Editing a minibinder against V-type proton ATPase subunit G

The starting design was a 67-residue minibinder of two helices, lying against the largely helical subunit G of the Neurospora crassa V-type proton ATPase. All structures and binding outcomes here were estimated by computation, and none was measured.

Target: MSAQKSAGIQLLLDAEREATKIVQKAREYRTKRVREARDEAKKEIEAYKAQKEAEFKKFEAEHTQGNQAAQEEANAEAEARIREIKEAGNKNREQVIKDLLHAVFTPSPEAMAAH

Starting design: DKEEIIELEKIIKSQSKDINKTIRLARKVGPGSSAAEALRPLLEDQLYAFLDSKEALAIAKVLLEAQ

Structure prediction before any mutation:
Amino acid sequence: MSAQKSAGIQLLLDAEREATKIVQKAREYRTKRVREARDEAKKEIEAYKAQKEAEFKKFEAEHTQGNQAAQEEANAEAEARIREIKEAGNKNREQVIKDLLHAVFTPSPEAMAAH
Amino acid sequence: DKEEIIELEKIIKSQSKDINKTIRLARKVGPGSSAAEALRPLLEDQLYAFLDSKEALAIAKVLLEAQ
């Protein structure tokens, strides 16, 4: 009876050890892929801004017009919108993640009610 | 641009699948176990990365509309 409990405990410890290895591997891989995706997106945004700046200089050199103010207003509006998205995301992120983590790692009320 | 949006949507779908797998594993090993405690920081990292990708997608869409 003690040997059967010992074998069962060892099987559970082995399963937890395997889960820990999978978690560590997945964490390293996903962190790297997420970082790579962010870096690529930043690079494309910077290339887009540089391309638009070059196009703007070319247009300005060919045409002397007041349209520069309208384009700057549109760019400023887009930048303000992007700032709003970042601020809204930051304010809600911690609470959303905390609520989800709580729901996942807290025992189900249904299981408690069943007894 | 549109190609960036498509790539971000693919990344978000993959992240969603990975989050679901982590949640299922956490439930299988049992809340409160040492294995579940090890999964908490992984799920937290996955959730932050998922929200970052959604933020990047929203920004990419604003930039496309500004054209």
């Amino acid at each position: 009876m003690s040997a059967q409990k010992s074998a069962g405990i060892q099987l559970l410890l082995d399963a937890e050890r395997e889960a820990t290895k999978i978690v560590q591997k997945a964490r390293e891989y996903r962190t790297k892929r997420v970082r790579e995706a962010r870096d690529e997106a930043k690079k494309e945004i910077e290339a887009y801004k540089a391309q638009k700046e070059a196009e703007f200089k070319k247009f300005e050199a060919e045409h002397t017009q007041g349209n520069q103010a309208a384009q700057e207003e549109a760019n400023a509006e887009a930048e303000a919108r992007i700032r709003e998205i970042k601020e809204a995301g930051n304010k809600n992120r911690e609470q959303v993640i905390k609520d989800l983590l709580h729901a996942v790692f807290t025992p189900s009320p249904e299981a408690m009610a069943a007894h | 641009d549109k190609e960036e949006i498509i790539e971000l949507e693919k990344i978000i779908k993959s992240q969603s699948k990975d989050i679901n797998k982590t949640i299922r594993l956490a439930r299988k090993v049992g809340p409160g176990s040492s294995a579940a405690e090890a999964l908490r920081p992984l799920l937290e990292d996955q959730l932050y990365a998922f929200l970052d990708s959604k933020e990047a997608l929203a920004i990419a869409k604003v930039l496309l509309e500004a054209q």

The binder's second helix made most of the interface. Its Leu39, Leu43, Leu47 and Leu51 covered a hydrophobic stretch of the target from Ile97 to Phe105, while its Ala58, Ile59 and Val62 lay around target Ile82 and Ile85. Between these patches, binder Asp52 and Glu55 formed salt bridges with target Arg93.

The first candidate had alanine in place of Pro31 and histidine in place of Tyr48. By the model, it was about as likely to bind as the start, which remained the baseline. The loop proline had rested on target Phe105 and Pro107, and the tyrosine on target Arg93 and Ile97. The new pose was too uncertain to read.

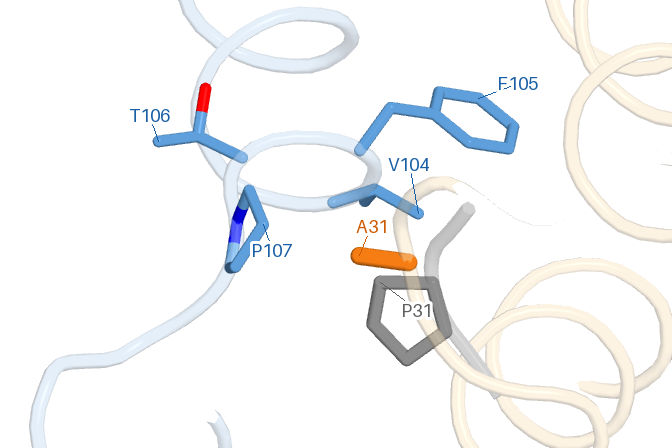
Alanine in place of Pro31 near target Val104 to Pro107, with the old side chain gray, the new one orange and target residues blue. Dashes in these pictures mark polar contacts in a single prediction; the text follows the consensus of the predictions, so the two can differ.

Phenylalanine in place of Leu47 left the predicted chance of binding about level and was not kept. The ring met the same target residues as leucine, Ile97, Leu100 and Leu101, in a shifted pose. The extra hydrophobic bulk apparently added little.

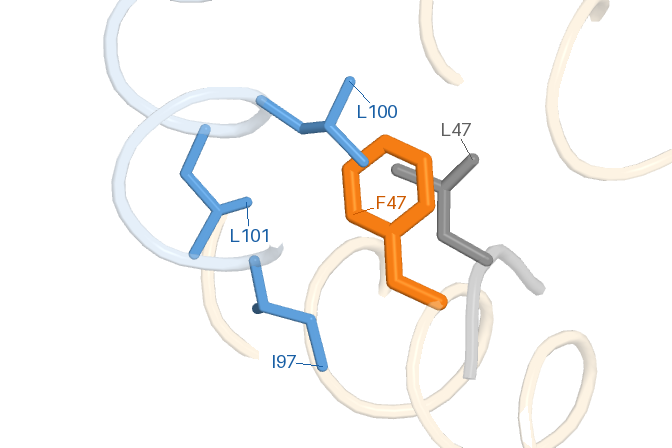
Phenylalanine in place of Leu47, with target Ile97, Leu100 and Leu101.

With proline in place of Ser34, the model found binding about equally likely, and the baseline stood. The loop serine had hydrogen-bonded to target Glu16, which proline, lacking a hydroxyl, only grazed. That bond seemed dispensable, although contacts changed elsewhere too.

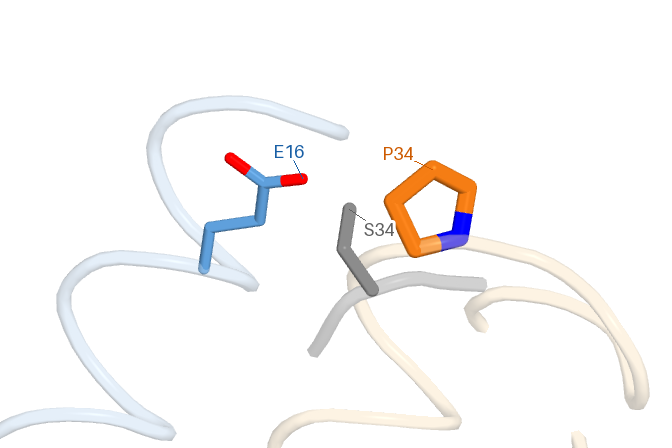
Proline in place of Ser34, with target Glu16.

The next candidate combined valine in place of Ala36, tryptophan in place of Pro41 and leucine in place of Ile59. It was less likely to bind, by the model, and was dropped. Ala36 had sat against target Phe105, Pro41 had brushed target Arg27, and Ile59 had lain on target Ile82 and Lys86. No reliable pose emerged, and the loss could not be assigned to one edit.

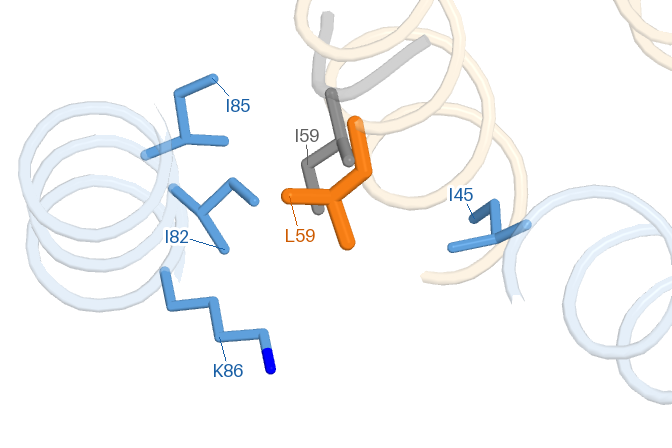
Leucine in place of Ile59, with target Ile45, Ile82, Ile85 and Lys86.

Tyrosine in place of Ile23, on the first helix, made binding slightly less likely in the model, so isoleucine stayed. It had packed against target Val104. A larger ring may fit poorly there, but the pose was too doubtful to tell.

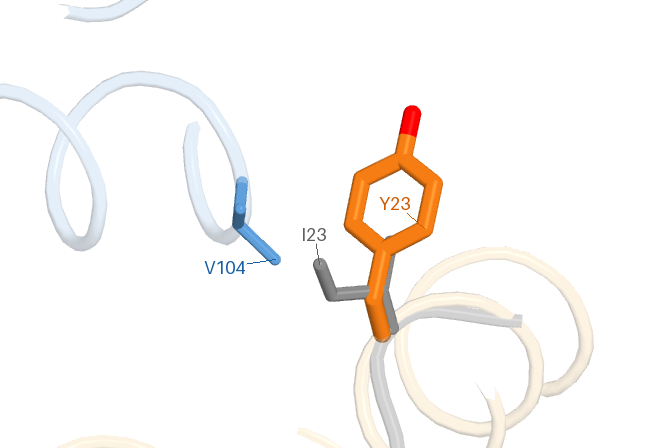
Tyrosine in place of Ile23 near target Val104, with the old binder laid onto the new pose.

Leucine in place of Val29 came together with glutamine in place of Glu55. This candidate was more likely to bind, by the model, and became the baseline. Binder position 29 had no steady target contact before or after. Gln55 still lay against target Lys86 but, being neutral, gave up the salt bridge to target Arg93. The pose shifted, and the binder lost its bonds from Asp18 to target Arg30 and from Ser34 to target Glu16. These losses did not explain the gain, and neither edit was tested alone.

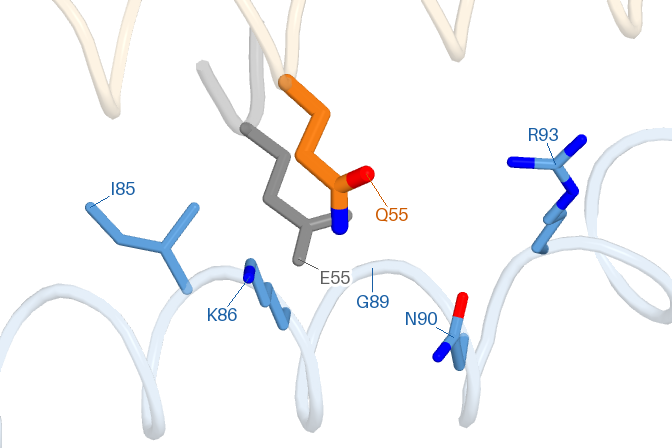
Glutamine in place of Glu55, with target Ile85, Lys86 and Arg93 among the residues drawn.

Glutamine in place of Tyr48, paired with aspartate in place of Ile59, lowered the modelled likelihood of binding, and both were discarded. The tyrosine had covered target Arg93 and Ile97, and the isoleucine target Ile82 and Lys86. The new residues could not be placed with confidence. A carboxylate against target Ile82 would plausibly be costly, though either edit could have contributed.

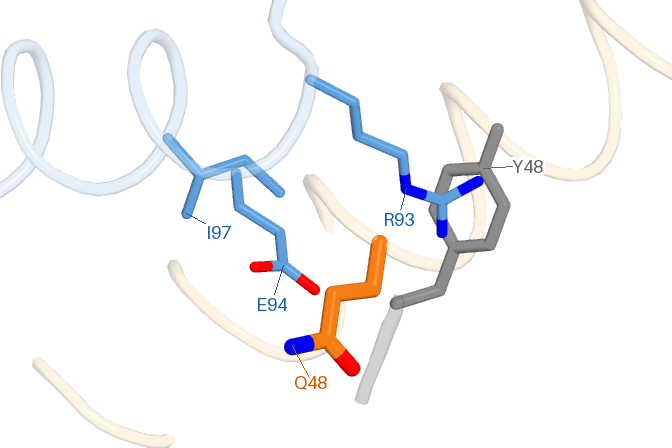
Glutamine in place of Tyr48, with target Arg93, Glu94 and Ile97.

A candidate with tyrosine in place of Gln55 was less likely to bind, by the model, and was set aside. Glutamine had rested on target Lys86. A rigid ring may suit that spot less than a flexible chain, but there was no dependable pose to check.

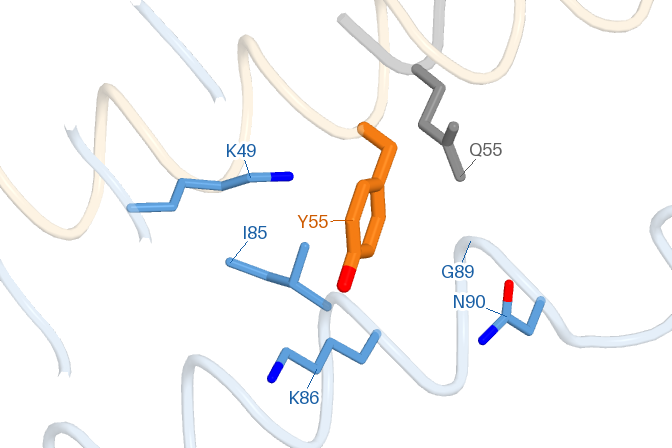
Tyrosine in place of Gln55, with target Lys49, Ile85, Lys86, Gly89 and Asn90.

For aspartate in place of Tyr48, the model put binding as slightly less likely, and tyrosine was retained. In a shifted pose, aspartate formed salt bridges with target Arg30 and Arg93 but no longer reached target Ile97. The new charge pairs apparently did not quite repay the lost hydrophobic contact.

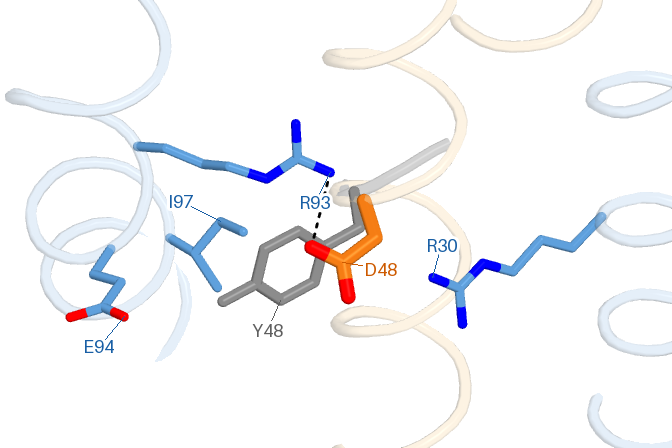
Aspartate in place of Tyr48, with target Arg30, Arg93, Glu94 and Ile97.

Glutamine in place of Asp52 made little difference to the predicted chance of binding, leaving the baseline unchanged. The salt bridge to target Arg93 became a hydrogen bond, and the binder moved, gaining contacts along its first helix. A negative charge did not appear essential here.

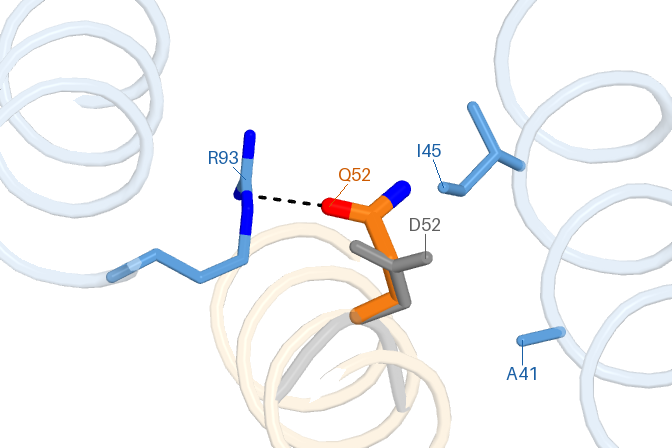
Glutamine in place of Asp52 near target Ala41, Ile45 and Arg93, with the old binder laid onto the new pose.

With arginine in place of Ala36, binding became less likely in the model, and the edit was dropped. Alanine had only skimmed target Phe105. A long, charged side chain may be hard to house beside that ring, although the resulting pose was unreliable.

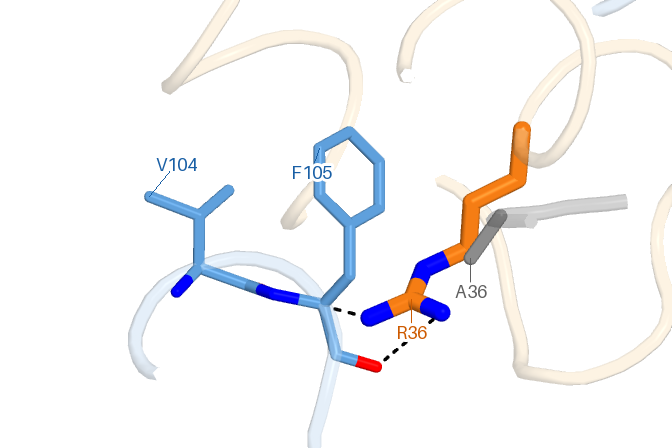
Arginine in place of Ala36, with target Val104 and Phe105.

Another candidate carried alanine in place of Leu25, histidine in place of Arg27 and histidine in place of Tyr48. The model judged it about as likely to bind as the baseline, which stayed. Ala25 grazed target Ile22, where leucine had had no steady partner. His27 lost arginine's hydrogen bonds to the backbone of target Ala103 and Val104. His48 hydrogen-bonded to target Arg93 and kept the contact with target Ile97, suggesting that another ring could stand in for tyrosine.

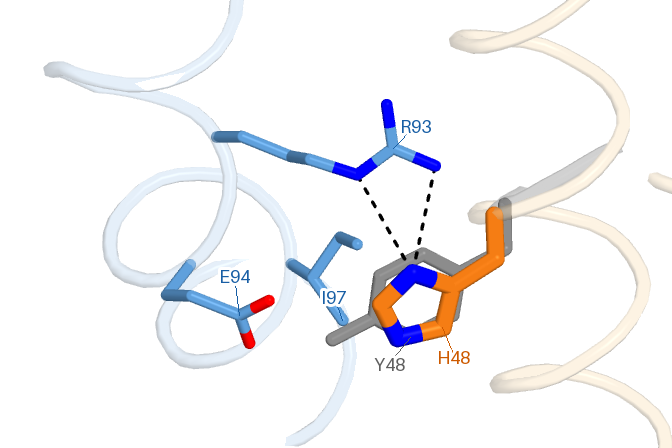
Histidine in place of Tyr48, with target Arg93, Glu94 and Ile97.

Histidine in place of Arg27 was then combined with methionine in place of Asp52 and arginine in place of Leu63. By the model, this candidate was far more likely to bind, and all three edits entered the baseline. His27 again gave up the backbone bonds. Met52 lay against target Arg93, replacing the salt bridge with packing that suits arginine's long hydrocarbon stem. Arg63 touched target Ile82, as leucine had. The pose shifted, and binder Gln55 gained a hydrogen bond to target Arg93. This comparison alone could not divide the credit.

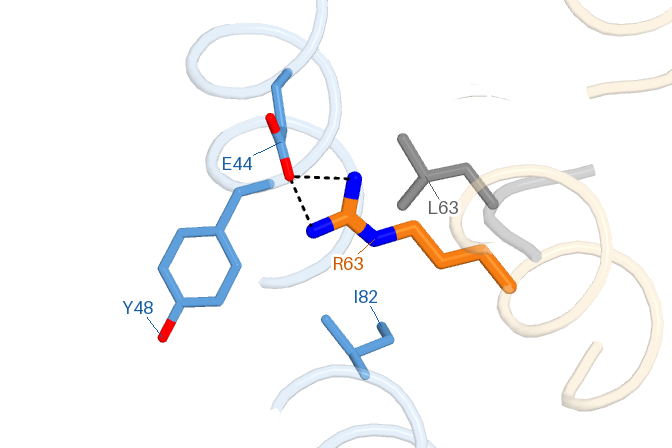
Arginine in place of Leu63, with target Glu44, Tyr48 and Ile82.

Glutamate in place of Leu47 made binding more likely, by the model, and was carried forward. It kept leucine's contacts with target Ile97 and Leu100, lost target Leu101 and added a hydrogen bond to target His115. Binder Leu43 also picked up target Leu100. Glutamate's methylenes probably preserved enough packing while its tip reached a polar partner, which neither leucine nor phenylalanine could hydrogen-bond to.

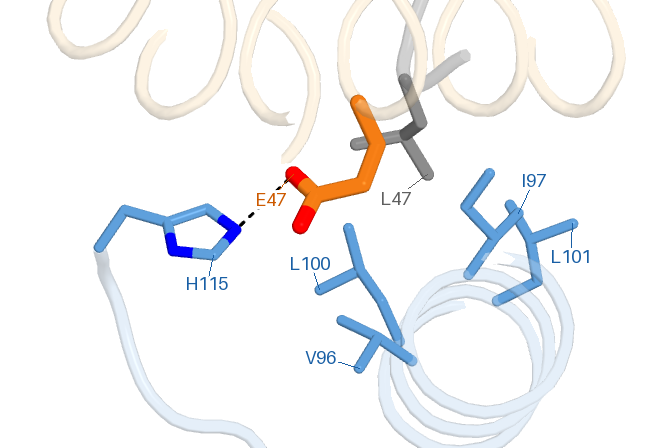
Glutamate in place of Leu47, with target Val96, Ile97, Leu100, Leu101 and His115.

Leucine in place of Arg63 gave a candidate far less likely to bind in the model, so arginine stayed. This single reversal showed that the baseline depended heavily on Arg63. Its contact with target Ile82 did not explain why, since leucine had made that contact in earlier designs. The reverted binder had no trustworthy pose.

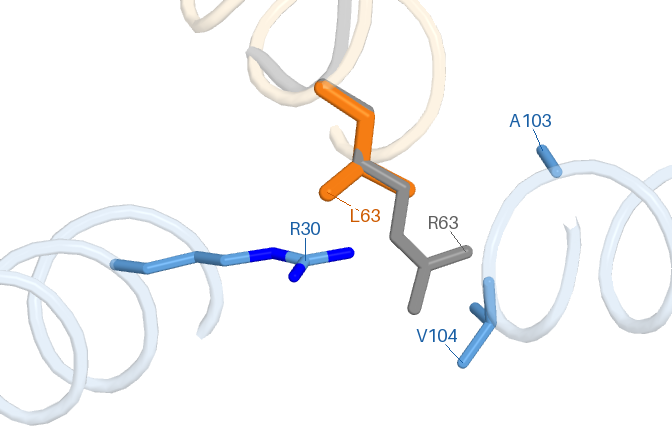
Leucine in place of Arg63, with target Arg30, Ala103 and Val104 and the old binder laid onto the new pose.

Alanine in place of Ser16, lysine in place of Glu37 and leucine in place of Glu47 were tried together. Binding was predicted to be less likely, and the baseline held. Ser16 had brushed target His115 and Glu37 target Phe105, whereas their replacements made no steady contact. Leu47 regained target Leu101 but lost the hydrogen bond to target His115. This agreed with the earlier preference for glutamate, though the other edits may have contributed.

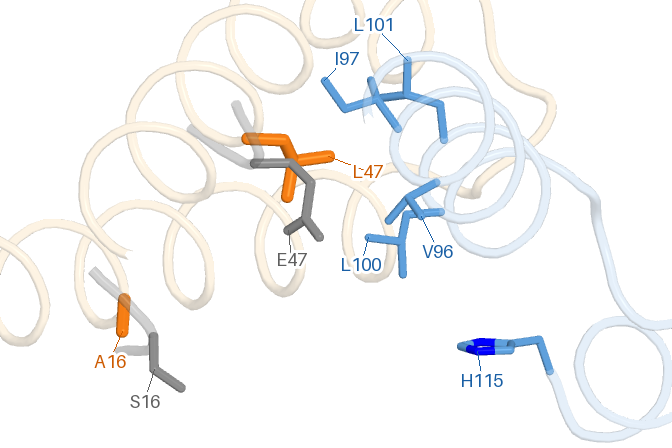
Leucine in place of Glu47 and alanine in place of Ser16, with target Val96, Ile97, Leu100, Leu101 and His115.

The best design overall carried His27, Leu29, Glu47, Met52, Gln55 and Arg63. By the model, it was far more likely to bind than the start, and its interface was predicted with confidence.

Final design: DKEEIIELEKIIKSQSKDINKTIRLAHKLGPGSSAAEALRPLLEDQEYAFLMSKQALAIAKVRLEAQ

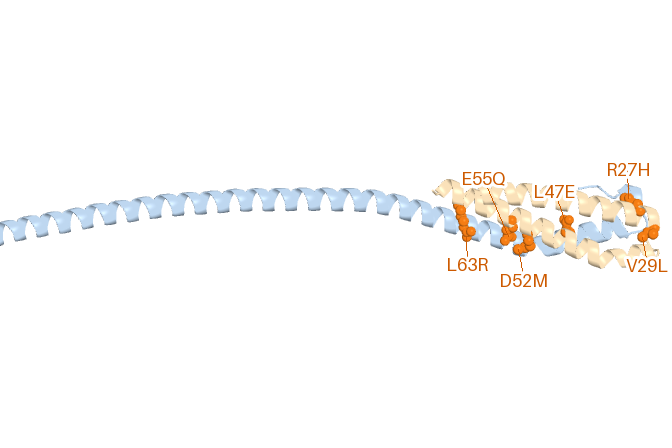
The final complex, with the target pale blue, the binder pale orange and side chains that differ from the start as orange spheres.

Against this target, the predictions favored a helical face spanning two hydrophobic patches. Binder Ile23, Leu39, Leu43 and Leu51 supplied aliphatic side chains to the target stretch from Val96 to Phe105, and binder Ala58, Ile59 and Val62 did so around target Ile82 and Ile85. The clearest single preferences on the binder were arginine over leucine at 63 and glutamate at 47, within reach of target His115. A ring at binder position 48 kept target Ile97 covered. Neutral, flexible residues at binder positions 52 and 55 suited target Arg93 and Lys86, though both were adopted alongside other edits.

The predictions gave no reason to pursue salt bridges to target Arg93. On the binder, they disfavored arginine at 36 and tyrosine at 55 and, slightly, tyrosine at 23 and aspartate at 48. Keeping Ile59 also looked prudent, although its replacements were tested only in combination.